How can a small protein grip a surface that is oily in the middle, positively charged on one flank and mixed in charge on another? That is the challenge of this mostly helical site on a J domain-containing protein, paired here with an 82-residue helical minibinder.

Target sequence: MMERLETWKLALERLRSAPSPDWAEAGRLVAEIARMSSDVTLRQAAEQALPVLRQAVDNDDHVVTLAAQRRLGVVLEVVHDLTAPRFGRRNAAPKKLSSEDRARKMLGLPLAVQLTCEDINQAYRRAAKGLHPDQGGSAEAFIDLAAARDILIHPGAHKDA

Starting binder sequence: SIEGLTPAERRRIMLAGARLFRRLLSEVDDDDEAFDLLDEALEAYLRDPERGTEILAERMGISRATAATILMGFAIIRDEDQ

Here is the predicted structure of the unmutated complex.
Amino acid sequence: MMERLETWKLALERLRSAPSPDWAEAGRLVAEIARMSSDVTLRQAAEQALPVLRQAVDNDDHVVTLAAQRRLGVVLEVVHDLTAPRFGRRNAAPKKLSSEDRARKMLGLPLAVQLTCEDINQAYRRAAKGLHPDQGGSAEAFIDLAAARDILIHPGAHKDA
Amino acid sequence: SIEGLTPAERRRIMLAGARLFRRLLSEVDDDDEAFDLLDEALEAYLRDPERGTEILAERMGISRATAATILMGFAIIRDEDQ
């Protein structure tokens, strides 16, 4: 409907600004977004956030709640992108996955869950060993795997400062 | 030093390093030990290229030229994810 995106934006902003977000309310809101959004990028972001937000409802582990805050922020960023004034309509523009999310996909790791260095290294080594040594492009794939591991091991999470 | 390299040169060195390390992996008995040594040597290389090169070359039994190419390639990979 005509103001649904704006309503979602205001609600997400309120949840993000709270010192202790109501994770049950966040989960319900994001589930509504996943069900009702016509935008593919927004549905995908909402669907990936849901497991993490639901985990945070019953789990006050610092790692779990930081991951939930991050996923909520990703959903809000997509909503901001959709609601901002634009010249040149690019609503079908490529999704704005973080470099971390791309690296996780490259290594076959789940999005929106906390990973240990051991998890990351095991995934990297398994993927690197699975490359066929005789195929063209295997060096390129190895570079991509190494870059993905470096992003996750040495996160530039504060580069945007 | 990787600062003065063009994008094409950086890509070429990354590919050469990846090819050399993959060949090395196919020749060693313990893949995990080889990855551990690469990580150790790369950290040393980023502080002192000659030391990192020496560590990898001696521990893997490869030439310094081969070790330097591997380490420079992975240093460029590290630099580009910044």

Every effect described rests on how a structure prediction model rates the interface, so structures and outcomes alike are computed, not measured. Each variant is made from the best design so far and compared with it. Replacements are always in the binder, and residues numbered above 100 belong to the target.

## Variant 1: A18M

Problem: A18, in binder helix 1, rests against target F142 and I143. What does the longer side chain of A18M do?

Solution: It is predicted to diminish binding, and A18 stays. The model cannot place this variant reliably, but a plausible reason is that methionine crowds a space suited to a methyl group.

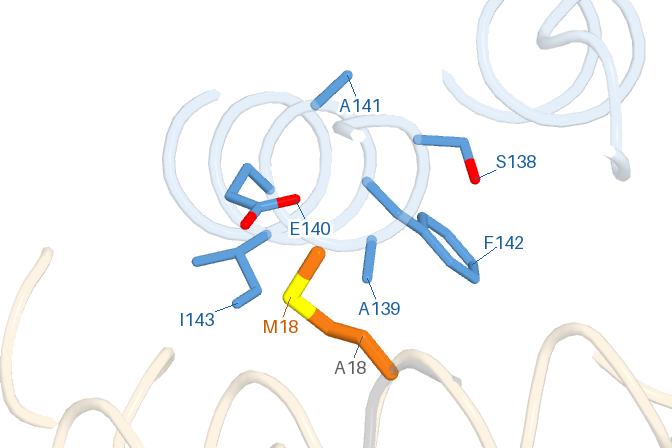
A18M on the earlier pose near target F142 and I143, with the old side chain gray, the new one orange and target residues blue. In every panel, a dashed line is a polar contact in that particular model; the description keeps to bonds found in a majority of the models.

## Variant 2: E43Q

Problem: E43, in helix 2, only grazes target H154. Does removing its charge with E43Q matter?

Solution: Predicted binding is essentially unchanged, and E43 is retained. Q43 has no lasting target contact, although binder R22 gains one with P133. Position 43 seems too peripheral for this change to count.

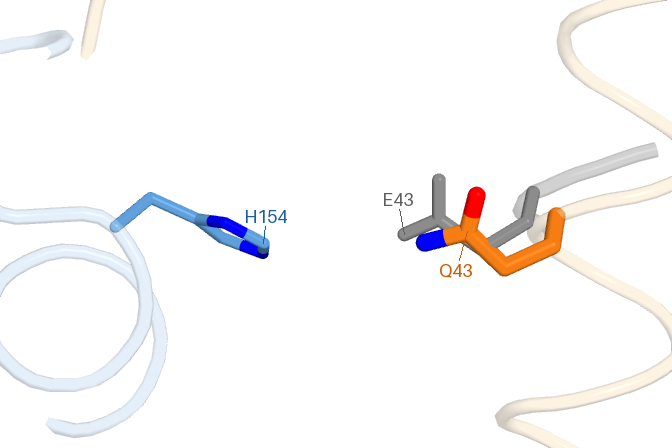
E43Q beside target H154.

## Variant 3: F35L

Problem: F35, in helix 2, lies against target Y124, R125 and F142. How does F35L, still hydrophobic but no longer aromatic, compare?

Solution: The variant underperforms in silico and is dropped. Its binding geometry is uncertain. Leucine probably cannot cover the surface that the broad, flat ring does.

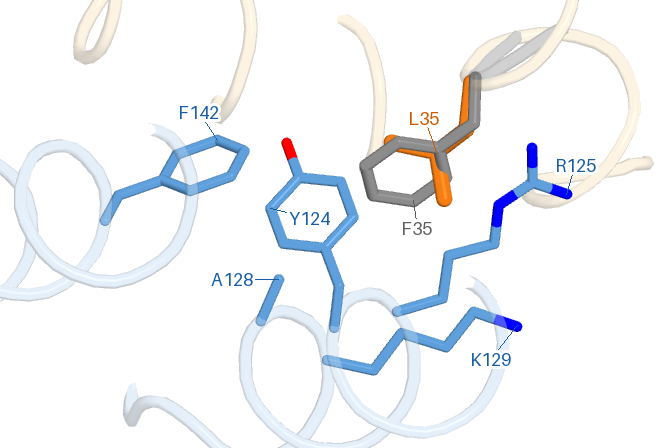
F35L on the earlier pose, among target Y124, R125 and F142.

## Variant 4: D39Q

Problem: D39, in helix 2, forms salt bridges with target R125 and R149. What follows from D39Q, which substitutes a longer, neutral amide?

Solution: D39Q is predicted to diminish binding sharply, so aspartate stays. No dependable complex emerges. Glutamine can form hydrogen bonds, but it lacks the negative charge that likely holds the binder against these arginines.

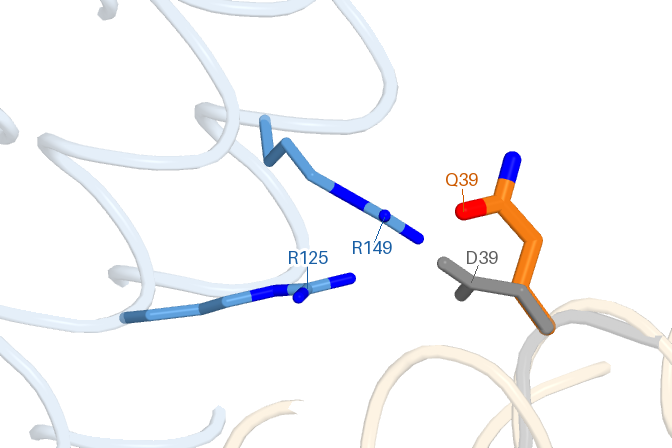
D39Q on the earlier pose, with target R125 and R149.

## Variant 5: D81S

Problem: D81, in helix 4, touches target I151 and lies near the acidic D150. What is the effect of the small, neutral side chain in D81S?

Solution: It is predicted to boost binding greatly, and D81S is carried forward. S81 sits against A147 and I151, while binder R22 gains a hydrogen bond to the backbone of target H132. Relief of the repulsion with D150 is the likeliest explanation.

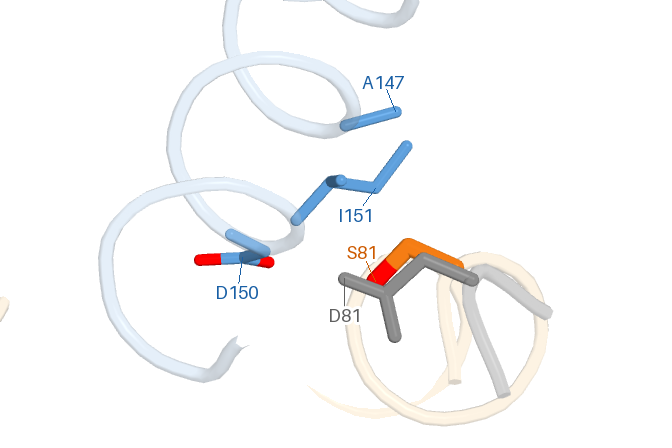
D81S with target A147, D150 and I151.

## Variant 6: F35I

Problem: F35I puts a beta-branched side chain where the helix 2 ring meets the target around Y124 and R125. How does it fare?

Solution: It underperforms badly in silico, and F35 remains. The model finds no convincing placement. Like leucine, isoleucine is oily but lacks a flat face, suggesting that hydrophobicity alone is insufficient here.

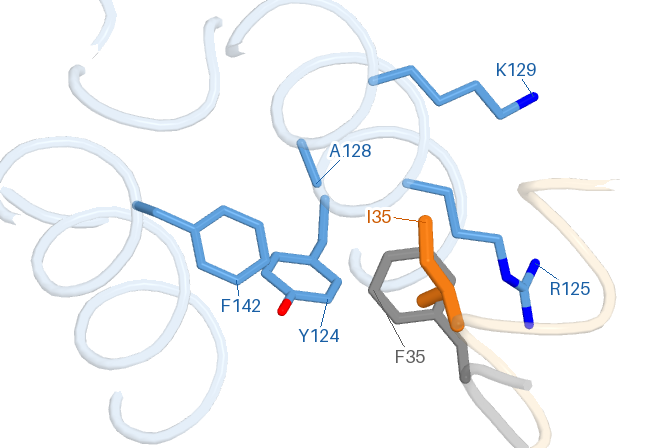
F35I with target Y124, R125, A128, K129 and F142.

## Variant 7: I77R

Problem: I77, in helix 4, covers target I143, A146 and A147, with D150 nearby. What happens when I77R brings in a positive charge?

Solution: The replacement is predicted to diminish binding severely and is discarded. R77 touches the same residues and forms a salt bridge with D150, but packing is lost between binder R22 and L131, binder F74 and A146, and binder R78 and D150. The new ion pair apparently cannot repay the cost of putting a long, charged group on a nonpolar patch.

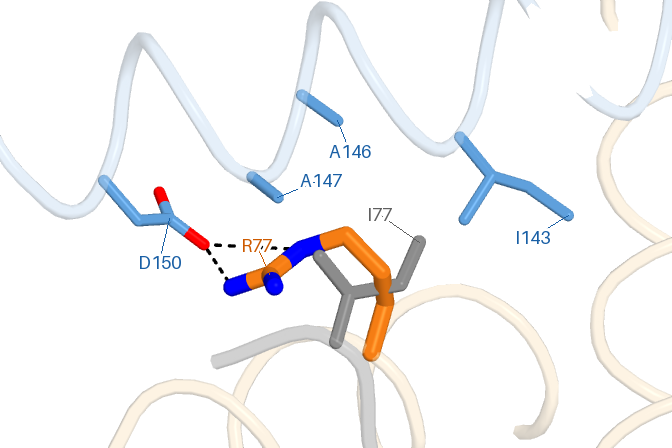
I77R with target I143, A146, A147 and D150.

## Variant 8: D31P

Problem: D31, near the start of helix 2, leans on target K129. How does the rigid ring of D31P affect the design?

Solution: This variant outperforms the best design so far in silico, so D31P joins D81S. P31 still touches K129, and binder A18 gains contact with F142. Binder R22 trades hydrogen bonds to S138 and the H132 backbone for bonds to the backbones of A128 and K129, while binder D32 loses its salt bridge with R125. Proline often suits a helix's first turn and may steady this one, though the mixed contact changes leave the cause open.

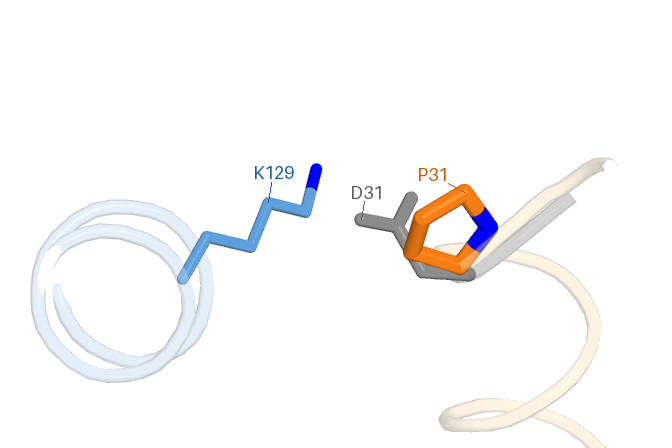
D31P beside target K129.

## Variant 9: M14F+L15N+Q82I

Problem: In helix 1, M14 touches target I143, and L15 touches A139, E140 and I143. The binder's terminal Q82 hydrogen-bonds to the backbone of H154. What does M14F+L15N+Q82I do?

Solution: The combination underperforms by a wide margin in silico and is set aside. With no trustworthy structure, the cause is unclear. Phenylalanine may crowd I143, asparagine offers less nonpolar surface, and isoleucine cannot make a side-chain hydrogen bond, but these effects cannot be separated.

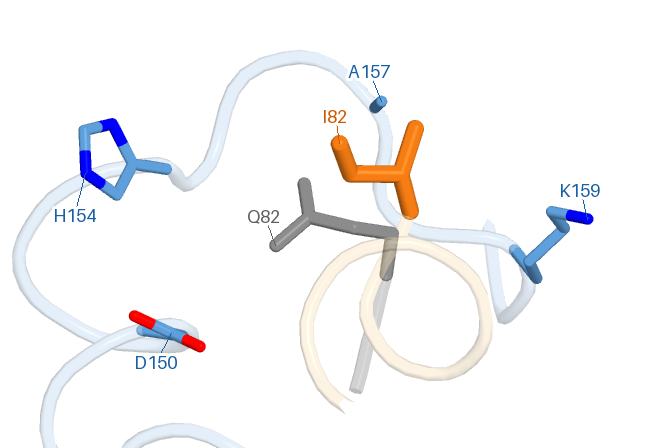
Q82I on the earlier pose, near target D150, H154, A157 and K159.

## Variant 10: L15F+F35Y+R78H

Problem: Binder L15 meets target A139, E140 and I143, while F35 meets Y124, R125, A128, K129 and F142. R78, in helix 4, lies near R149, pairs with D150 and hydrogen-bonds to H154. How does L15F+F35Y+R78H compare?

Solution: Together they are predicted to diminish binding strongly, and none is kept. The bound arrangement is unresolved. Extra bulk at 15, a hydroxyl at 35 and the loss of a dependable positive charge at 78 could each contribute.

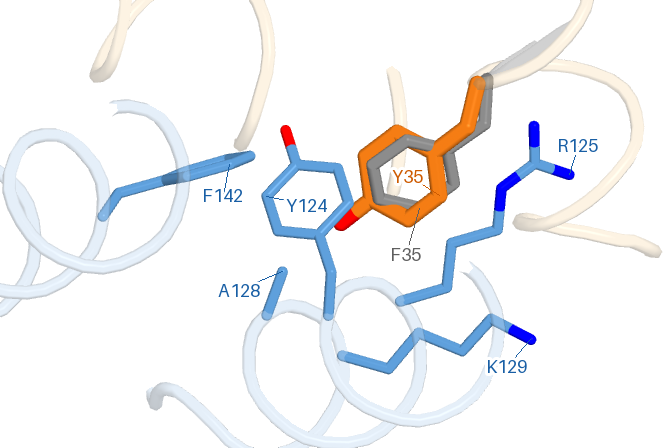
F35Y on the earlier pose, among target Y124, R125, K129 and F142.

## Variant 11: R22I+F74R+S81T

Problem: R22, in helix 1, hydrogen-bonds to the backbones of target A128, K129 and L131 and touches L131, P133 and F142. In helix 4, F74 contacts F142 and A146, and S81 contacts A147. What is the net effect of R22I+F74R+S81T?

Solution: The set is predicted to boost binding, and all three are carried forward. I22 nestles against L131, P133, S138 and F142. R74 touches A146 and forms a salt bridge with D150, despite the nearby R149, and T81 reaches A147, D150 and I151.

Elsewhere in the binder, S26 gains contact with P133 and D32 regains its bridge to R125, while L25 and F35 leave F142 and Q82 loses its bond to H154. Nonpolar packing on the target loop and added charge pairing may outweigh the losses, but no single replacement can take the credit.

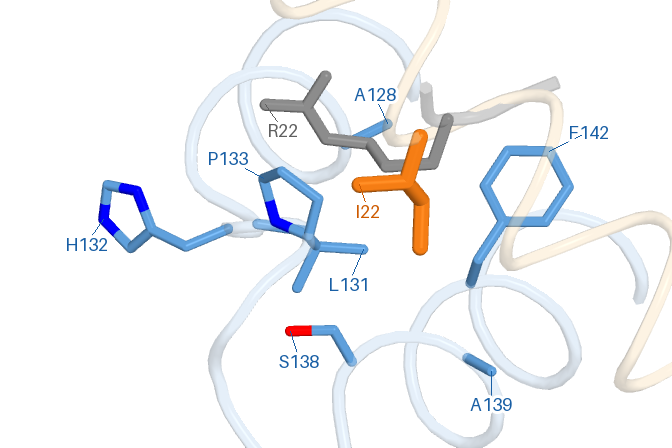
R22I with target L131, P133, S138 and F142.

## Variant 12: I77V

Problem: I77V trims one carbon from the helix 4 side chain that covers target I143, A146 and A147. Does the prediction move?

Solution: The two designs perform about equally in silico, and I77 stays. V77 keeps A146 and A147 but no longer reaches I143. Set beside I77R, this suggests that compact, nonpolar character matters more than exact reach.

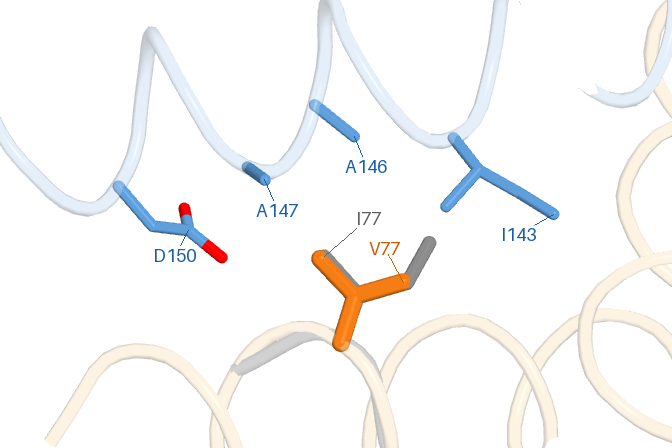
I77V with target I143, A146 and A147, the old binder overlaid on the new pose.

## Variant 13: F35Y

Problem: Binder F35 now rests against target Y124, R125, A128 and K129. What does F35Y, which adds only a hydroxyl, do by itself?

Solution: It underperforms markedly in silico and is not adopted. Y35 touches Y124, R125, A128 and F142, but not K129. Binder I22 loses L131, P31 loses K129, and D32 loses its bridge to R125. Accommodating the hydroxyl seems to shift neighboring contacts. Along with leucine and isoleucine, this points to a site closely matched to phenylalanine's shape.

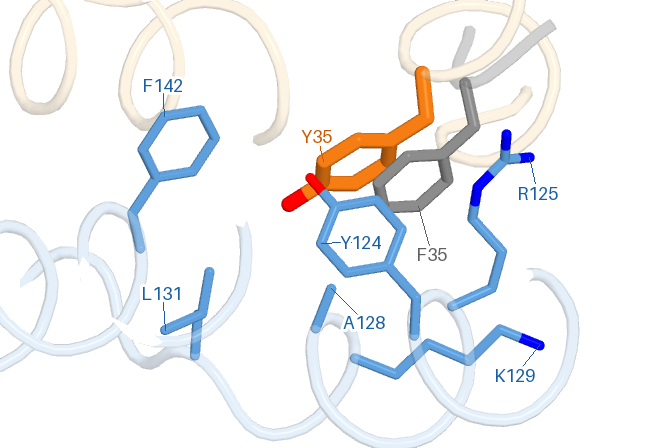
F35Y with target Y124, R125, A128, K129, L131 and F142.

## Variant 14: D39S

Problem: Binder D39 still bridges target R125 and R149. How does the short, polar side chain of D39S serve there?

Solution: D39S is predicted to diminish binding steeply, and D39 is retained. The model settles on no reliable complex. Since both a longer and a shorter neutral residue fare poorly, the missing charge is the probable common cause.

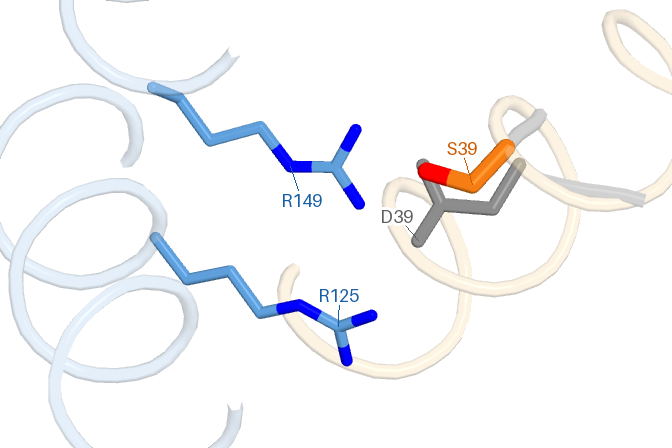
D39S on the earlier pose, with target R125 and R149.

## Variant 15: D32T

Problem: D32, in helix 2, forms salt bridges with target R125 and K129, and its backbone hydrogen-bonds to R125. What comes of D32T?

Solution: In silico the variant underperforms heavily, so D32 stays. T32 merely touches R125. Binder F35, L38 and R74 gain contact with F142, but F35 loses R125 and K129, and I22 loses L131. Extra packing on F142 apparently cannot substitute for charge pairing on the basic flank.

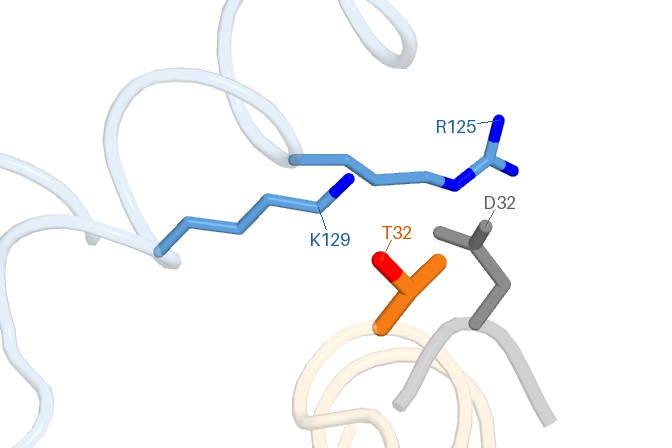
D32T with target R125 and K129.

## Variant 16: I22F+D36N+D39E

Problem: Binder I22 contacts target L131, P133, S138 and F142. In helix 2, D36 pairs with R125, and D39 with R125 and R149. How does I22F+D36N+D39E fare?

Solution: The trio is predicted to diminish binding and is left behind. F22 keeps the same partners, and N36 hydrogen-bonds to R125. E39 retains the R149 bridge and hydrogen-bonds to Y124, but loses R125 and approaches the like-charged D150. Binder D32 also loses its backbone bond to R125. Poorer charge pairing around R125 is a reasonable explanation, although none of these replacements is tested alone.

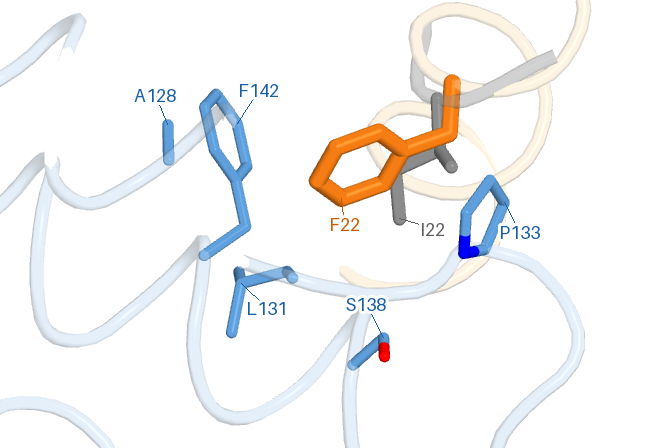
I22F with target L131, P133, S138 and F142, the old binder overlaid on the new pose.

## Variant 17: L15E

Problem: L15, in helix 1, lies against target A139, E140 and I143. What happens when L15E makes it acidic?

Solution: Predicted binding holds roughly level, and L15 is kept. E15 still touches A139 and I143, though it sits near the negative E140. Perhaps its carbon stem supplies enough packing while its charged tip stays in water.

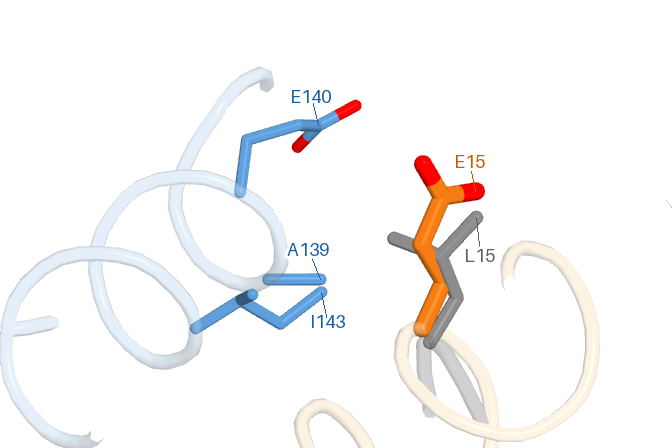
L15E with target A139, E140 and I143.

## What the target wants

The best design overall is variant 11, carrying R22I+D31P+F74R+D81T relative to the start. It far outperforms the starting design in silico, and its interface is predicted with confidence.

Final binder sequence: SIEGLTPAERRRIMLAGARLFIRLLSEVDDPDEAFDLLDEALEAYLRDPERGTEILAERMGISRATAATILMGRAIIRDETQ

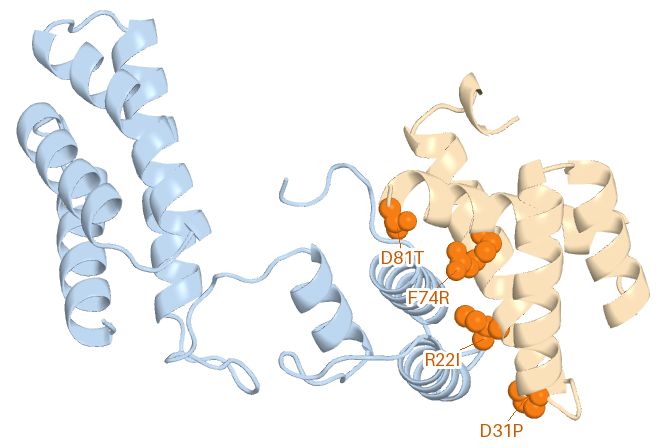
The final complex, with the target pale blue, the binder pale orange and side chains that differ from the start as orange spheres.

On binder helix 2, the predictions favor aspartates at 32, 36 and 39, facing the basic surface formed by target R125, K129 and R149. The evidence is direct for 32 and 39, whereas 36 changes only in combination. Among them, position 35 prefers phenylalanine to leucine, isoleucine or tyrosine, and proline suits position 31.

Over the target's nonpolar center, the predictions favor a small residue at binder position 18 and isoleucine or valine at 77, with M14 and F21 adding packing. Near target D150, they favor a small, neutral residue at 81. Binder R74 and R78 pair with D150, and I22 covers the loop around target P133, though their individual contributions are untested. Positions 15 and 43 tolerate the single replacements tried.

The changes to avoid, on these predictions, are neutralizing D32 or D39, reshaping F35, adding bulk at 18, putting a long charged side chain at 77, and placing an acid at 81 beside target D150.